Fitting a nanobody to a FeoA family protein

How does a binder grip a surface where greasy side chains sit among charged ones, and a helix lies beside a strand? Burying hydrophobic atoms pays, but taking water from a charge or a backbone amide costs energy unless a partner replaces it. This is the problem posed by our target, a FeoA family protein from Methanoplanus. All structures and binding effects described here are computed predictions, not measurements.

Target sequence: MNSYLICELKRGDKGRVTEVKKYTEELGSMGISPGSHFKVLTKDPESGPVKLLVDKGRSRVLIKKEIAENVLVIKD

Starting nanobody: QVQLQESGGGLVQAGGSLRLSCAASGSKFRINNAGWYRQAPGKQRELVAAIKSDGSTKYANSVKGRFTISRDNAANTVYLQMNSLKPEDTAVYYCNVEFTLLDLAIFYYWGQGTQVTVSS

In silico complex, binder last:
Amino acid sequence: MNSYLICELKRGDKGRVTEVKKYTEELGSMGISPGSHFKVLTKDPESGPVKLLVDKGRSRVLIKKEIAENVLVIKD
Amino acid sequence: QVQLQESGGGLVQAGGSLRLSCAASGSKFRINNAGWYRQAPGKQRELVAAIKSDGSTKYANSVKGRFTISRDNAANTVYLQMNSLKPEDTAVYYCNVEFTLLDLAIFYYWGQGTQVTVSS
Repeated sequence: MNSYLICELKRGDKGRVTEVKKYTEELGSMGISPGSHFKVLTKDPESGPVKLLVDKGRSRVLIKKEIAENVLVIKD
Repeated sequence: QVQLQESGGGLVQAGGSLRLSCAASGSKFRINNAGWYRQAPGKQRELVAAIKSDGSTKYANSVKGRFTISRDNAANTVYLQMNSLKPEDTAVYYCNVEFTLLDLAIFYYWGQGTQVTVSS
């Protein structure tokens, strides 16, 4: 089972969060914590921001590179 | 875990009033920008009213003069006062709120929806 940084994914990828290395409490309170499901909605790999669908579709989040490189995931 | 608690929906006769509330809890983040959307059966979800962090507002033409969006930052709550309700206002109303984590993340969060039914 391969682990990825969320910034390594591409549009349409789905998976689950395995670890949040920074801002753990803040991101967890917003539905990004170990076990959370996500889908990558948009991504600009050169500029960094990743837009995700999380919390069973209740939340869309735009995260910058600093966060995206500290969220570990597995792909479905 | 953040929660949005929507309240104030229900059944009302035409010409009546309702006040919707959307309160954010379970997070230390304050609401930045927010809005109310509605979806009638067979239609796409549409913006009804929006309020920015600076207090500026925007309304759909169909509700101008009848609906007022407002906010209470201390209570982390957004309101929609709906006056002079018409049967065509019947829909599920959703709040959508924006939270920010510094300059690093923006969260766009939807409520679960509250039914508003306006009878003639």

Numbering is sequential along each chain, with no antibody scheme. Mutations always belong to the binder. At the start, its CDR3 loop pairs backbone to backbone with the target strand, while CDR1 touches the helix carrying target Glu26 and Met30.

What does Phe29Tyr/Phe107Met/Tyr108Arg/Tyr109Asp do to this design? Phe29 rests on target Glu26 and Met30, and Phe107 on target Leu27, Met30, Ile32 and Val61. Tyr108 pairs its backbone with target Arg60, and Tyr109 touches target Ser59. Predicted binding is greatly reduced. No reliable complex emerges, so we cannot single out a cause.

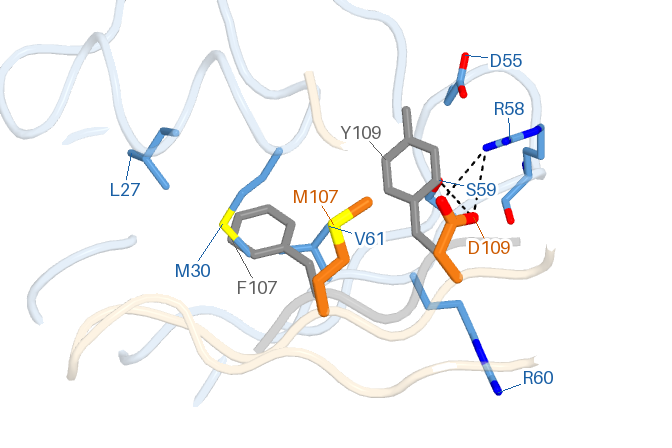
Phe107Met and Tyr109Asp near target Met30, Ser59 and Val61, with old side chains gray, new ones orange and target residues blue. Only one of the repeated predictions is pictured each time, with dashes for its possible hydrogen bonds; the text goes by what most predictions agree on, which may be fewer bonds.

How about Phe29Glu/Ala105Met, replacing that same ring and an alanine that touches target Ile63? The pair is predicted to be strongly deleterious, and its position on the target is uncertain. A carboxylate beside target Glu26 might be repelled, though the mutations are not separated.

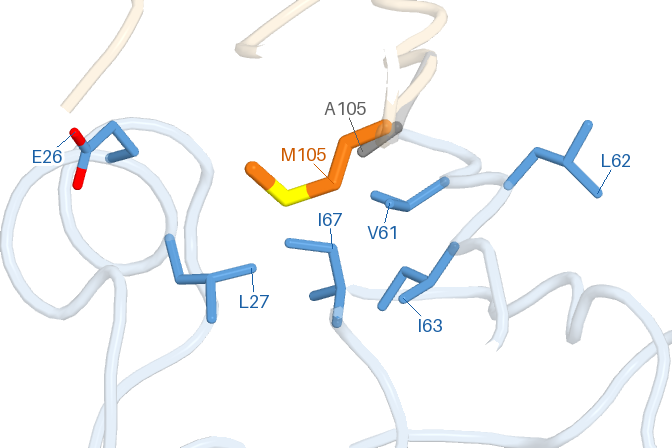
Ala105Met near target Leu27, Ile63 and Ile67.

What follows from Thr100Lys/Tyr109Ile? Thr100 has no lasting target contact, while Tyr109 lies against target Ser59. This trial is predicted to boost binding and becomes the best design so far. Lys100 finds no steady partner, Ile109 packs against target Met30, and binder Gln1 loses its hydrogen bond to target Asp55. Hydrophobic contact with the methionine may explain the gain, but either mutation could contribute.

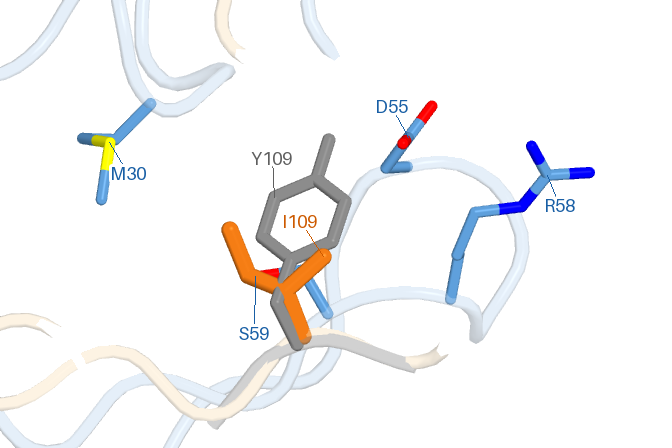
Tyr109Ile near target Met30, Arg58 and Ser59.

Where does Phe29Leu/Leu101Phe/Ile106Val/Tyr108Ser take us? Phe29 covers target Glu26 and Met30, and Leu101 meets target Tyr23, Glu26 and Leu27. Ile106 and Tyr108 pair with the backbone of target Leu62 and Arg60, with Tyr108 also packing on the arginine. The set is predicted to be neutral and is not kept. Leu29 only grazes target Ser29, Phe101 reaches target Met30 and Ile67, and both backbone pairings survive. Gains and losses may cancel.

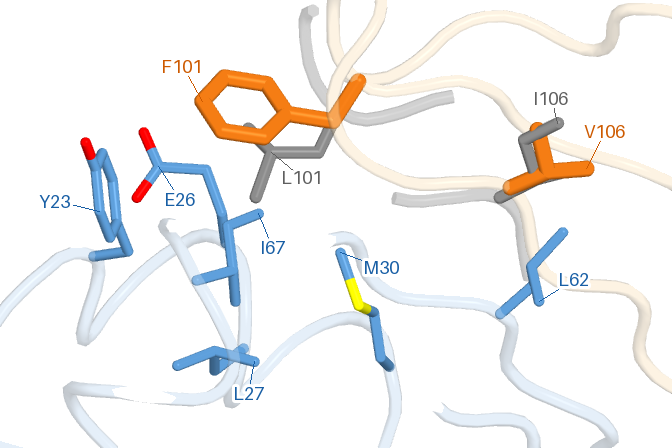
Leu101Phe and Ile106Val near target Tyr23, Met30, Leu62 and Ile67.

What happens with Leu104Gly alone? The leucine nestles against target Tyr23, Glu66 and Ile67, and its backbone bonds to target Lys64. The variant is predicted to bind far worse, with no dependable pose. Glycine probably both removes a hydrophobic anchor and loosens the paired backbone.

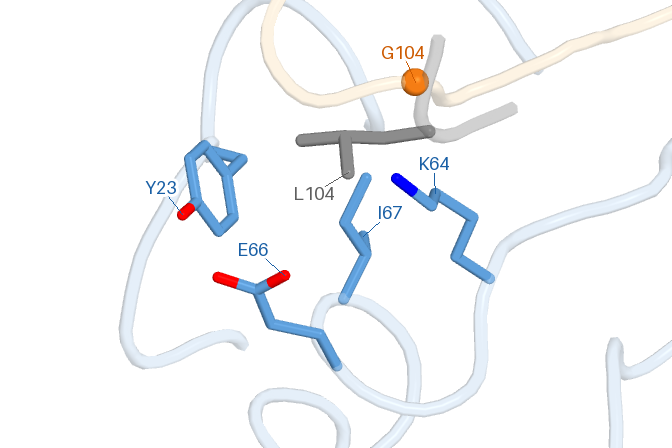
Leu104Gly near target Tyr23, Lys64, Glu66 and Ile67.

And Ser27Asp/Phe29Trp/Phe99Gly/Ala105Val? Ser27 brushes target Ser29 and Met30, both phenylalanines pack on that methionine, and Ala105 touches target Ile63. This is a much poorer predicted binder. Disturbed packing around target Met30 is a plausible reason, but there is no trustworthy structure to check.

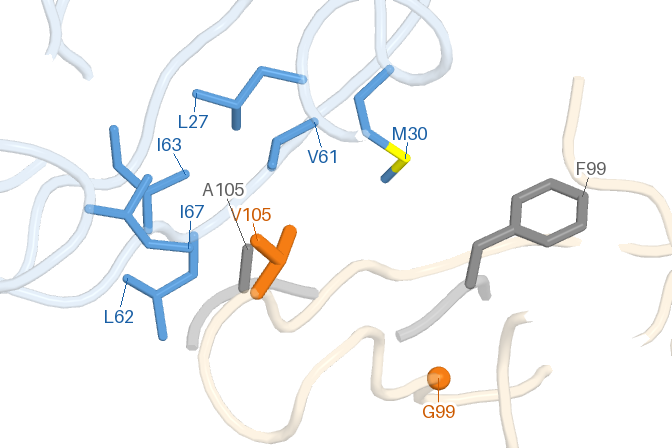
Ala105Val and Phe99Gly near target Leu27, Met30 and Ile63.

What comes of Phe29His/Ile109Leu, where both old residues touch target Met30 and Phe29 also meets target Glu26? The pair is predicted to diminish binding. His29 keeps both contacts, while Leu109 shifts to target Arg58 and Ser59. A more polar ring may suit the methionine less, or the shift may be the cost.

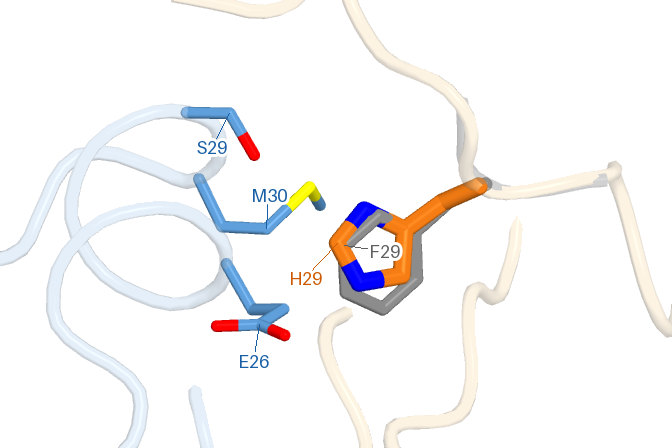
Phe29His near target Glu26, Ser29 and Met30.

How does Lys28Leu/Arg30Pro/Phe107Leu/Tyr108Ser fare? Neither Lys28 nor Arg30 holds a steady contact in the best design so far. Phe107 packs on target Leu27, Met30, Ile32 and Val61, and Tyr108 lies along target Arg60. Predicted binding is improved, and all four mutations are carried forward. Leu28 now rests on target Glu25, Glu26 and Ser29, while Pro30 has no steady partner. Leu107 retains target Met30, and Ser108 keeps the backbone pairing. Binder Gln1 regains its bond to target Asp55, although Val2, Phe99 and Ile109 stop packing on the methionine. The new leucine contact or a proline-stiffened CDR1 might help; neither is tested alone.

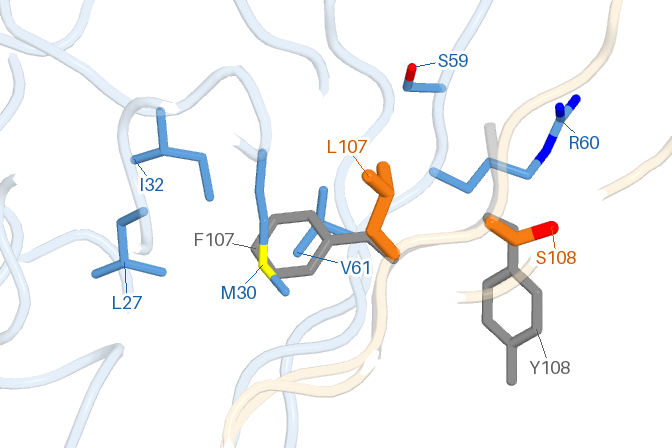
Phe107Leu and Tyr108Ser near target Leu27, Met30, Arg60 and Val61.

What about Leu104Trp, which enlarges the side chain against target Tyr23, Glu66 and Ile67? It is predicted to diminish binding sharply. Trp104 keeps target Tyr23, Ile67 and the backbone bond, but binder Phe29 loses its packing and Leu101 leaves target Tyr23. The bulky ring seems to displace the binder. Together with the glycine result, this suggests a site that needs filling but has limited room.

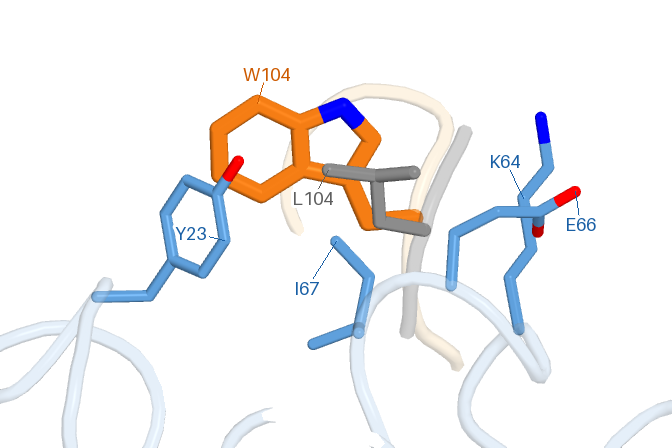
Leu104Trp near target Tyr23, Glu66 and Ile67.

What should we expect of Phe29Tyr/Leu104Val/Ala105Met/Ile109Lys? The first three old residues touch target Met30, Tyr23 and Ile63 respectively, among other contacts, while Ile109 skims target Arg58 and Ser59. The combination is predicted to bind worse. Met105 spreads across the hydrophobic patch, and Lys109 forms a salt bridge with target Asp55. However, Tyr29 has no stable contact, and binder Leu101, Leu102 and Val104 all lack packing on target Tyr23. These losses apparently outweigh the additions.

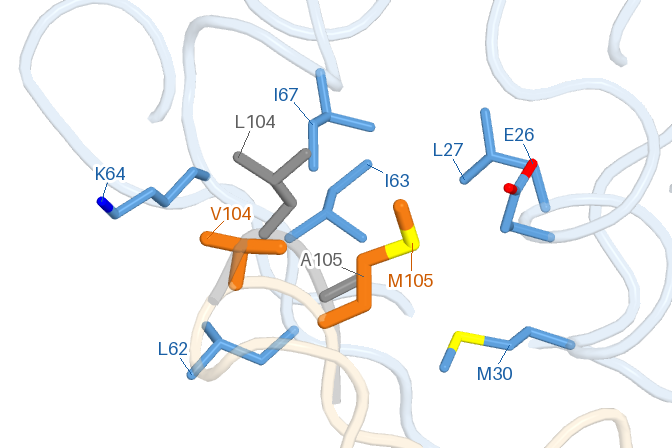
Ala105Met and Leu104Val near target Leu27, Met30, Ile63 and Ile67.

How do the hydrophobic swaps Phe29Leu/Leu102Ile compare? Phe29 sits on target Glu26 and Met30, and Leu102 on target Tyr23. Predicted binding is reduced. Ile102 still meets the tyrosine, but Leu29 hardly reaches the methionine. Lost ring packing is the likelier cause, and other mutations may have masked it in the earlier neutral set.

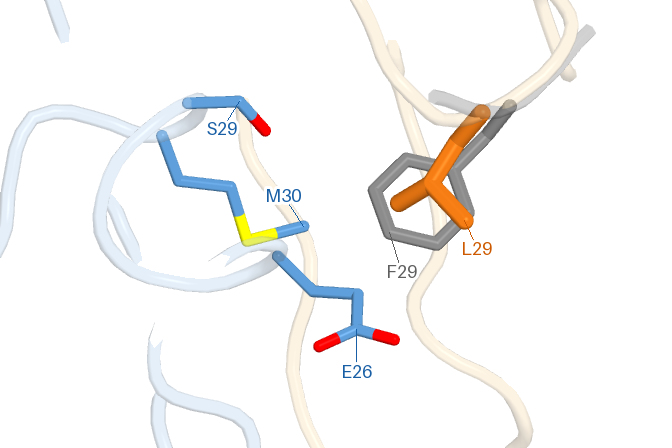
Phe29Leu near target Glu26, Ser29 and Met30.

What does Phe29Asp/Asp103Val bring? Besides replacing the ring on target Glu26 and Met30, it alters a residue with a backbone hydrogen bond to target Lys64. The pair is predicted to be highly deleterious. Asp29 makes no lasting contact, Val103 only brushes the lysine, and binder Leu101 slides from its partners onto target Met30. Both loops may be disturbed.

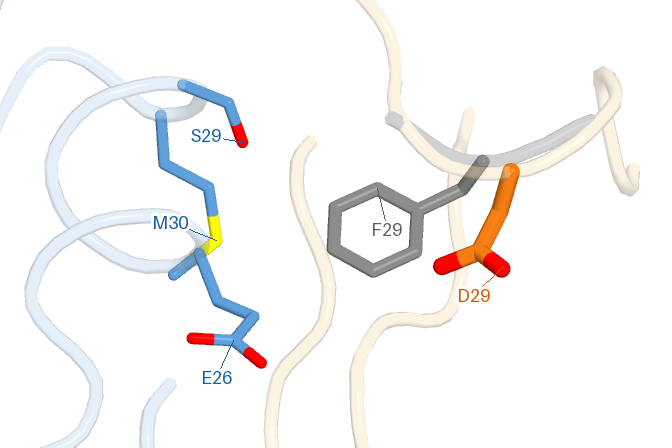
Phe29Asp near target Glu26, Ser29 and Met30.

What of Phe29Lys alone, putting a positive charge where the ring meets target Glu26 and Met30? It is a poorer predicted binder. Lys29 forms no steady salt bridge, and binder Leu28 loses target Glu25 and Glu26. The phenyl ring probably supplies packing that also positions its neighbour, which an opposite charge does not replace.

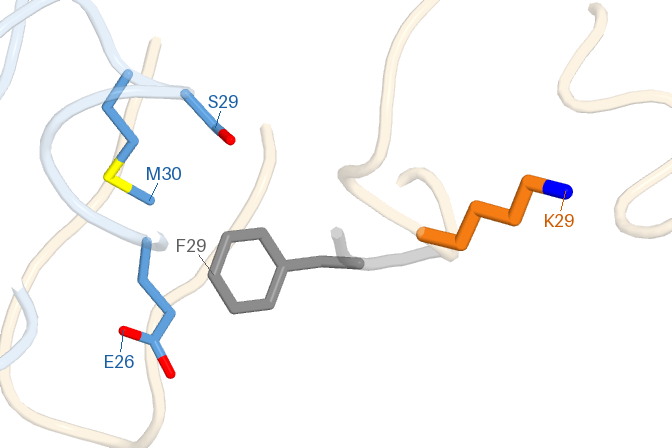
Phe29Lys near target Glu26, Ser29 and Met30.

How does Lys100Ile/Asp103Tyr/Leu104Gln/Ile109Trp turn out? Lys100 and Ile109 make only glancing contacts, Asp103 bonds to target Lys64, and Leu104 packs on target Tyr23, Glu66 and Ile67. Predicted binding is severely reduced, and no convincing complex forms. A polar residue at 104 is a reasonable suspect, though not an isolated one.

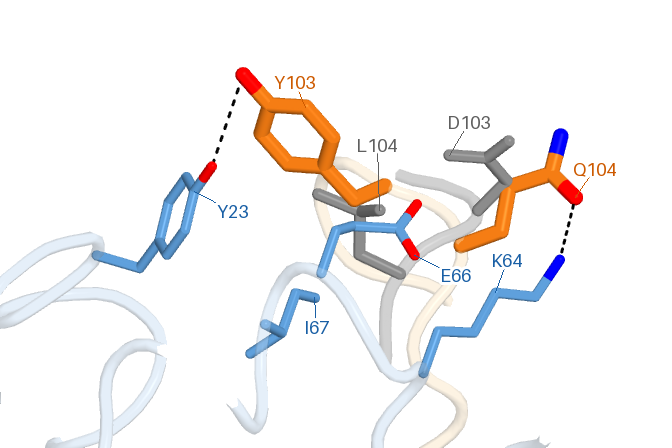
Leu104Gln and Asp103Tyr near target Tyr23, Lys64 and Ile67.

What does Ile109Arg do, given that the isoleucine just skims target Arg58 and Ser59? It is predicted to be beneficial and joins the best design so far. Arg109 forms a salt bridge with target Asp55, hydrogen-bonds to target Ser59 and packs on target Arg58. These contacts evidently outweigh the nearby like charge. Lysine made a similar bridge earlier, but its accompanying mutations may have hidden any benefit.

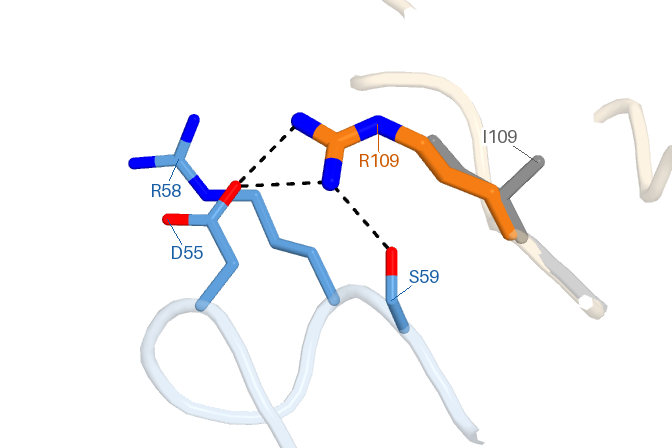
Ile109Arg near target Asp55, Arg58 and Ser59.

What about Gly26Ser, at a glycine that lightly touches target Ser29? Predicted binding is essentially unchanged, and glycine stays. The serine finds no steady partner, so its hydroxyl probably adds little.

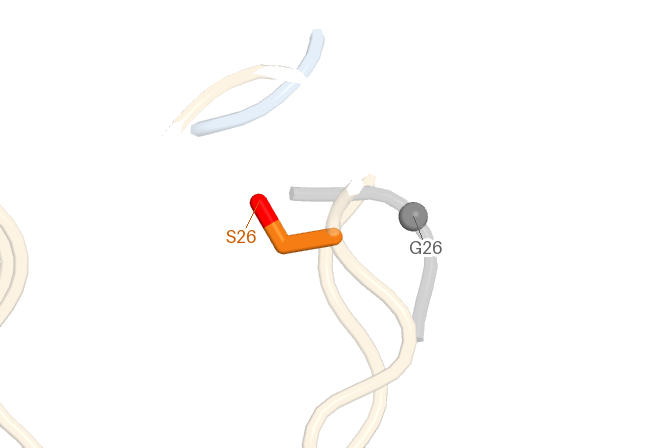
Gly26Ser, with no target residue close enough to draw.

What results from Ile106Asn/Leu107Gln/Ser108Asn/Arg109Asn? Ile106 and Ser108 pair with the target strand, Leu107 touches target Met30 and Ser59, and Arg109 bridges to target Asp55. This variant is predicted to bind much worse and has no reliable pose. It gives up a hydrophobic side chain at 107 and the charge at 109, and asparagine tends to favor strands poorly; all could contribute.

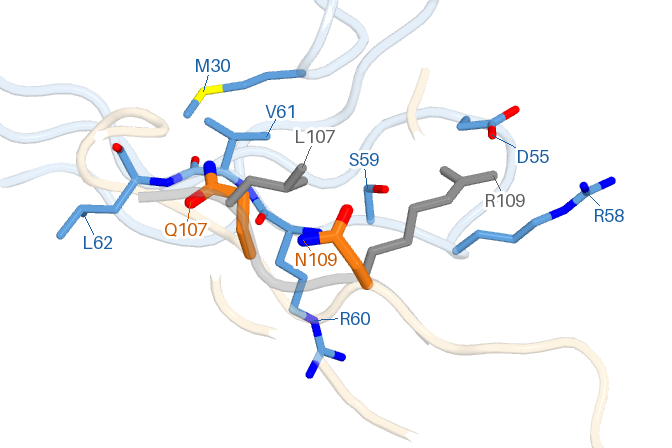
Arg109Asn and Leu107Gln laid onto the earlier design's pose, near target Met30, Asp55, Arg58 and Ser59.

The best design overall carries Lys28Leu/Arg30Pro/Thr100Lys/Phe107Leu/Tyr108Ser/Tyr109Arg. It is predicted to bind far better than the start, and its interface is modelled with confidence.

Final nanobody: QVQLQESGGGLVQAGGSLRLSCAASGSLFPINNAGWYRQAPGKQRELVAAIKSDGSTKYANSVKGRFTISRDNAANTVYLQMNSLKPEDTAVYYCNVEFKLLDLAILSRWGQGTQVTVSS

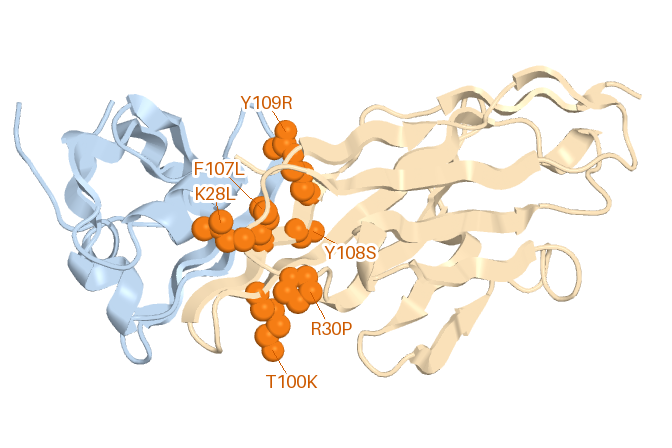
The final complex, with the target pale blue, the binder pale orange and the side chains that differ from the start as orange spheres.

So what does this target want? The predictions favor a CDR3 whose residues 104, 106, 108 and 110 pair with the backbone of target Lys64, Leu62, Arg60 and Arg58. They favor a mid-sized hydrophobic side chain, leucine, at binder 104 against target Tyr23 and Ile67, phenylalanine at 29 over target Glu26 and Met30, and arginine at 109 reaching target Asp55. Binder leucines at 28, 101, 102 and 107 and alanine at 105 complete the packing, though none is tested alone. The predictions argue against glycine or tryptophan at 104, a charge in place of Phe29, and a run of polar amides along the paired strand.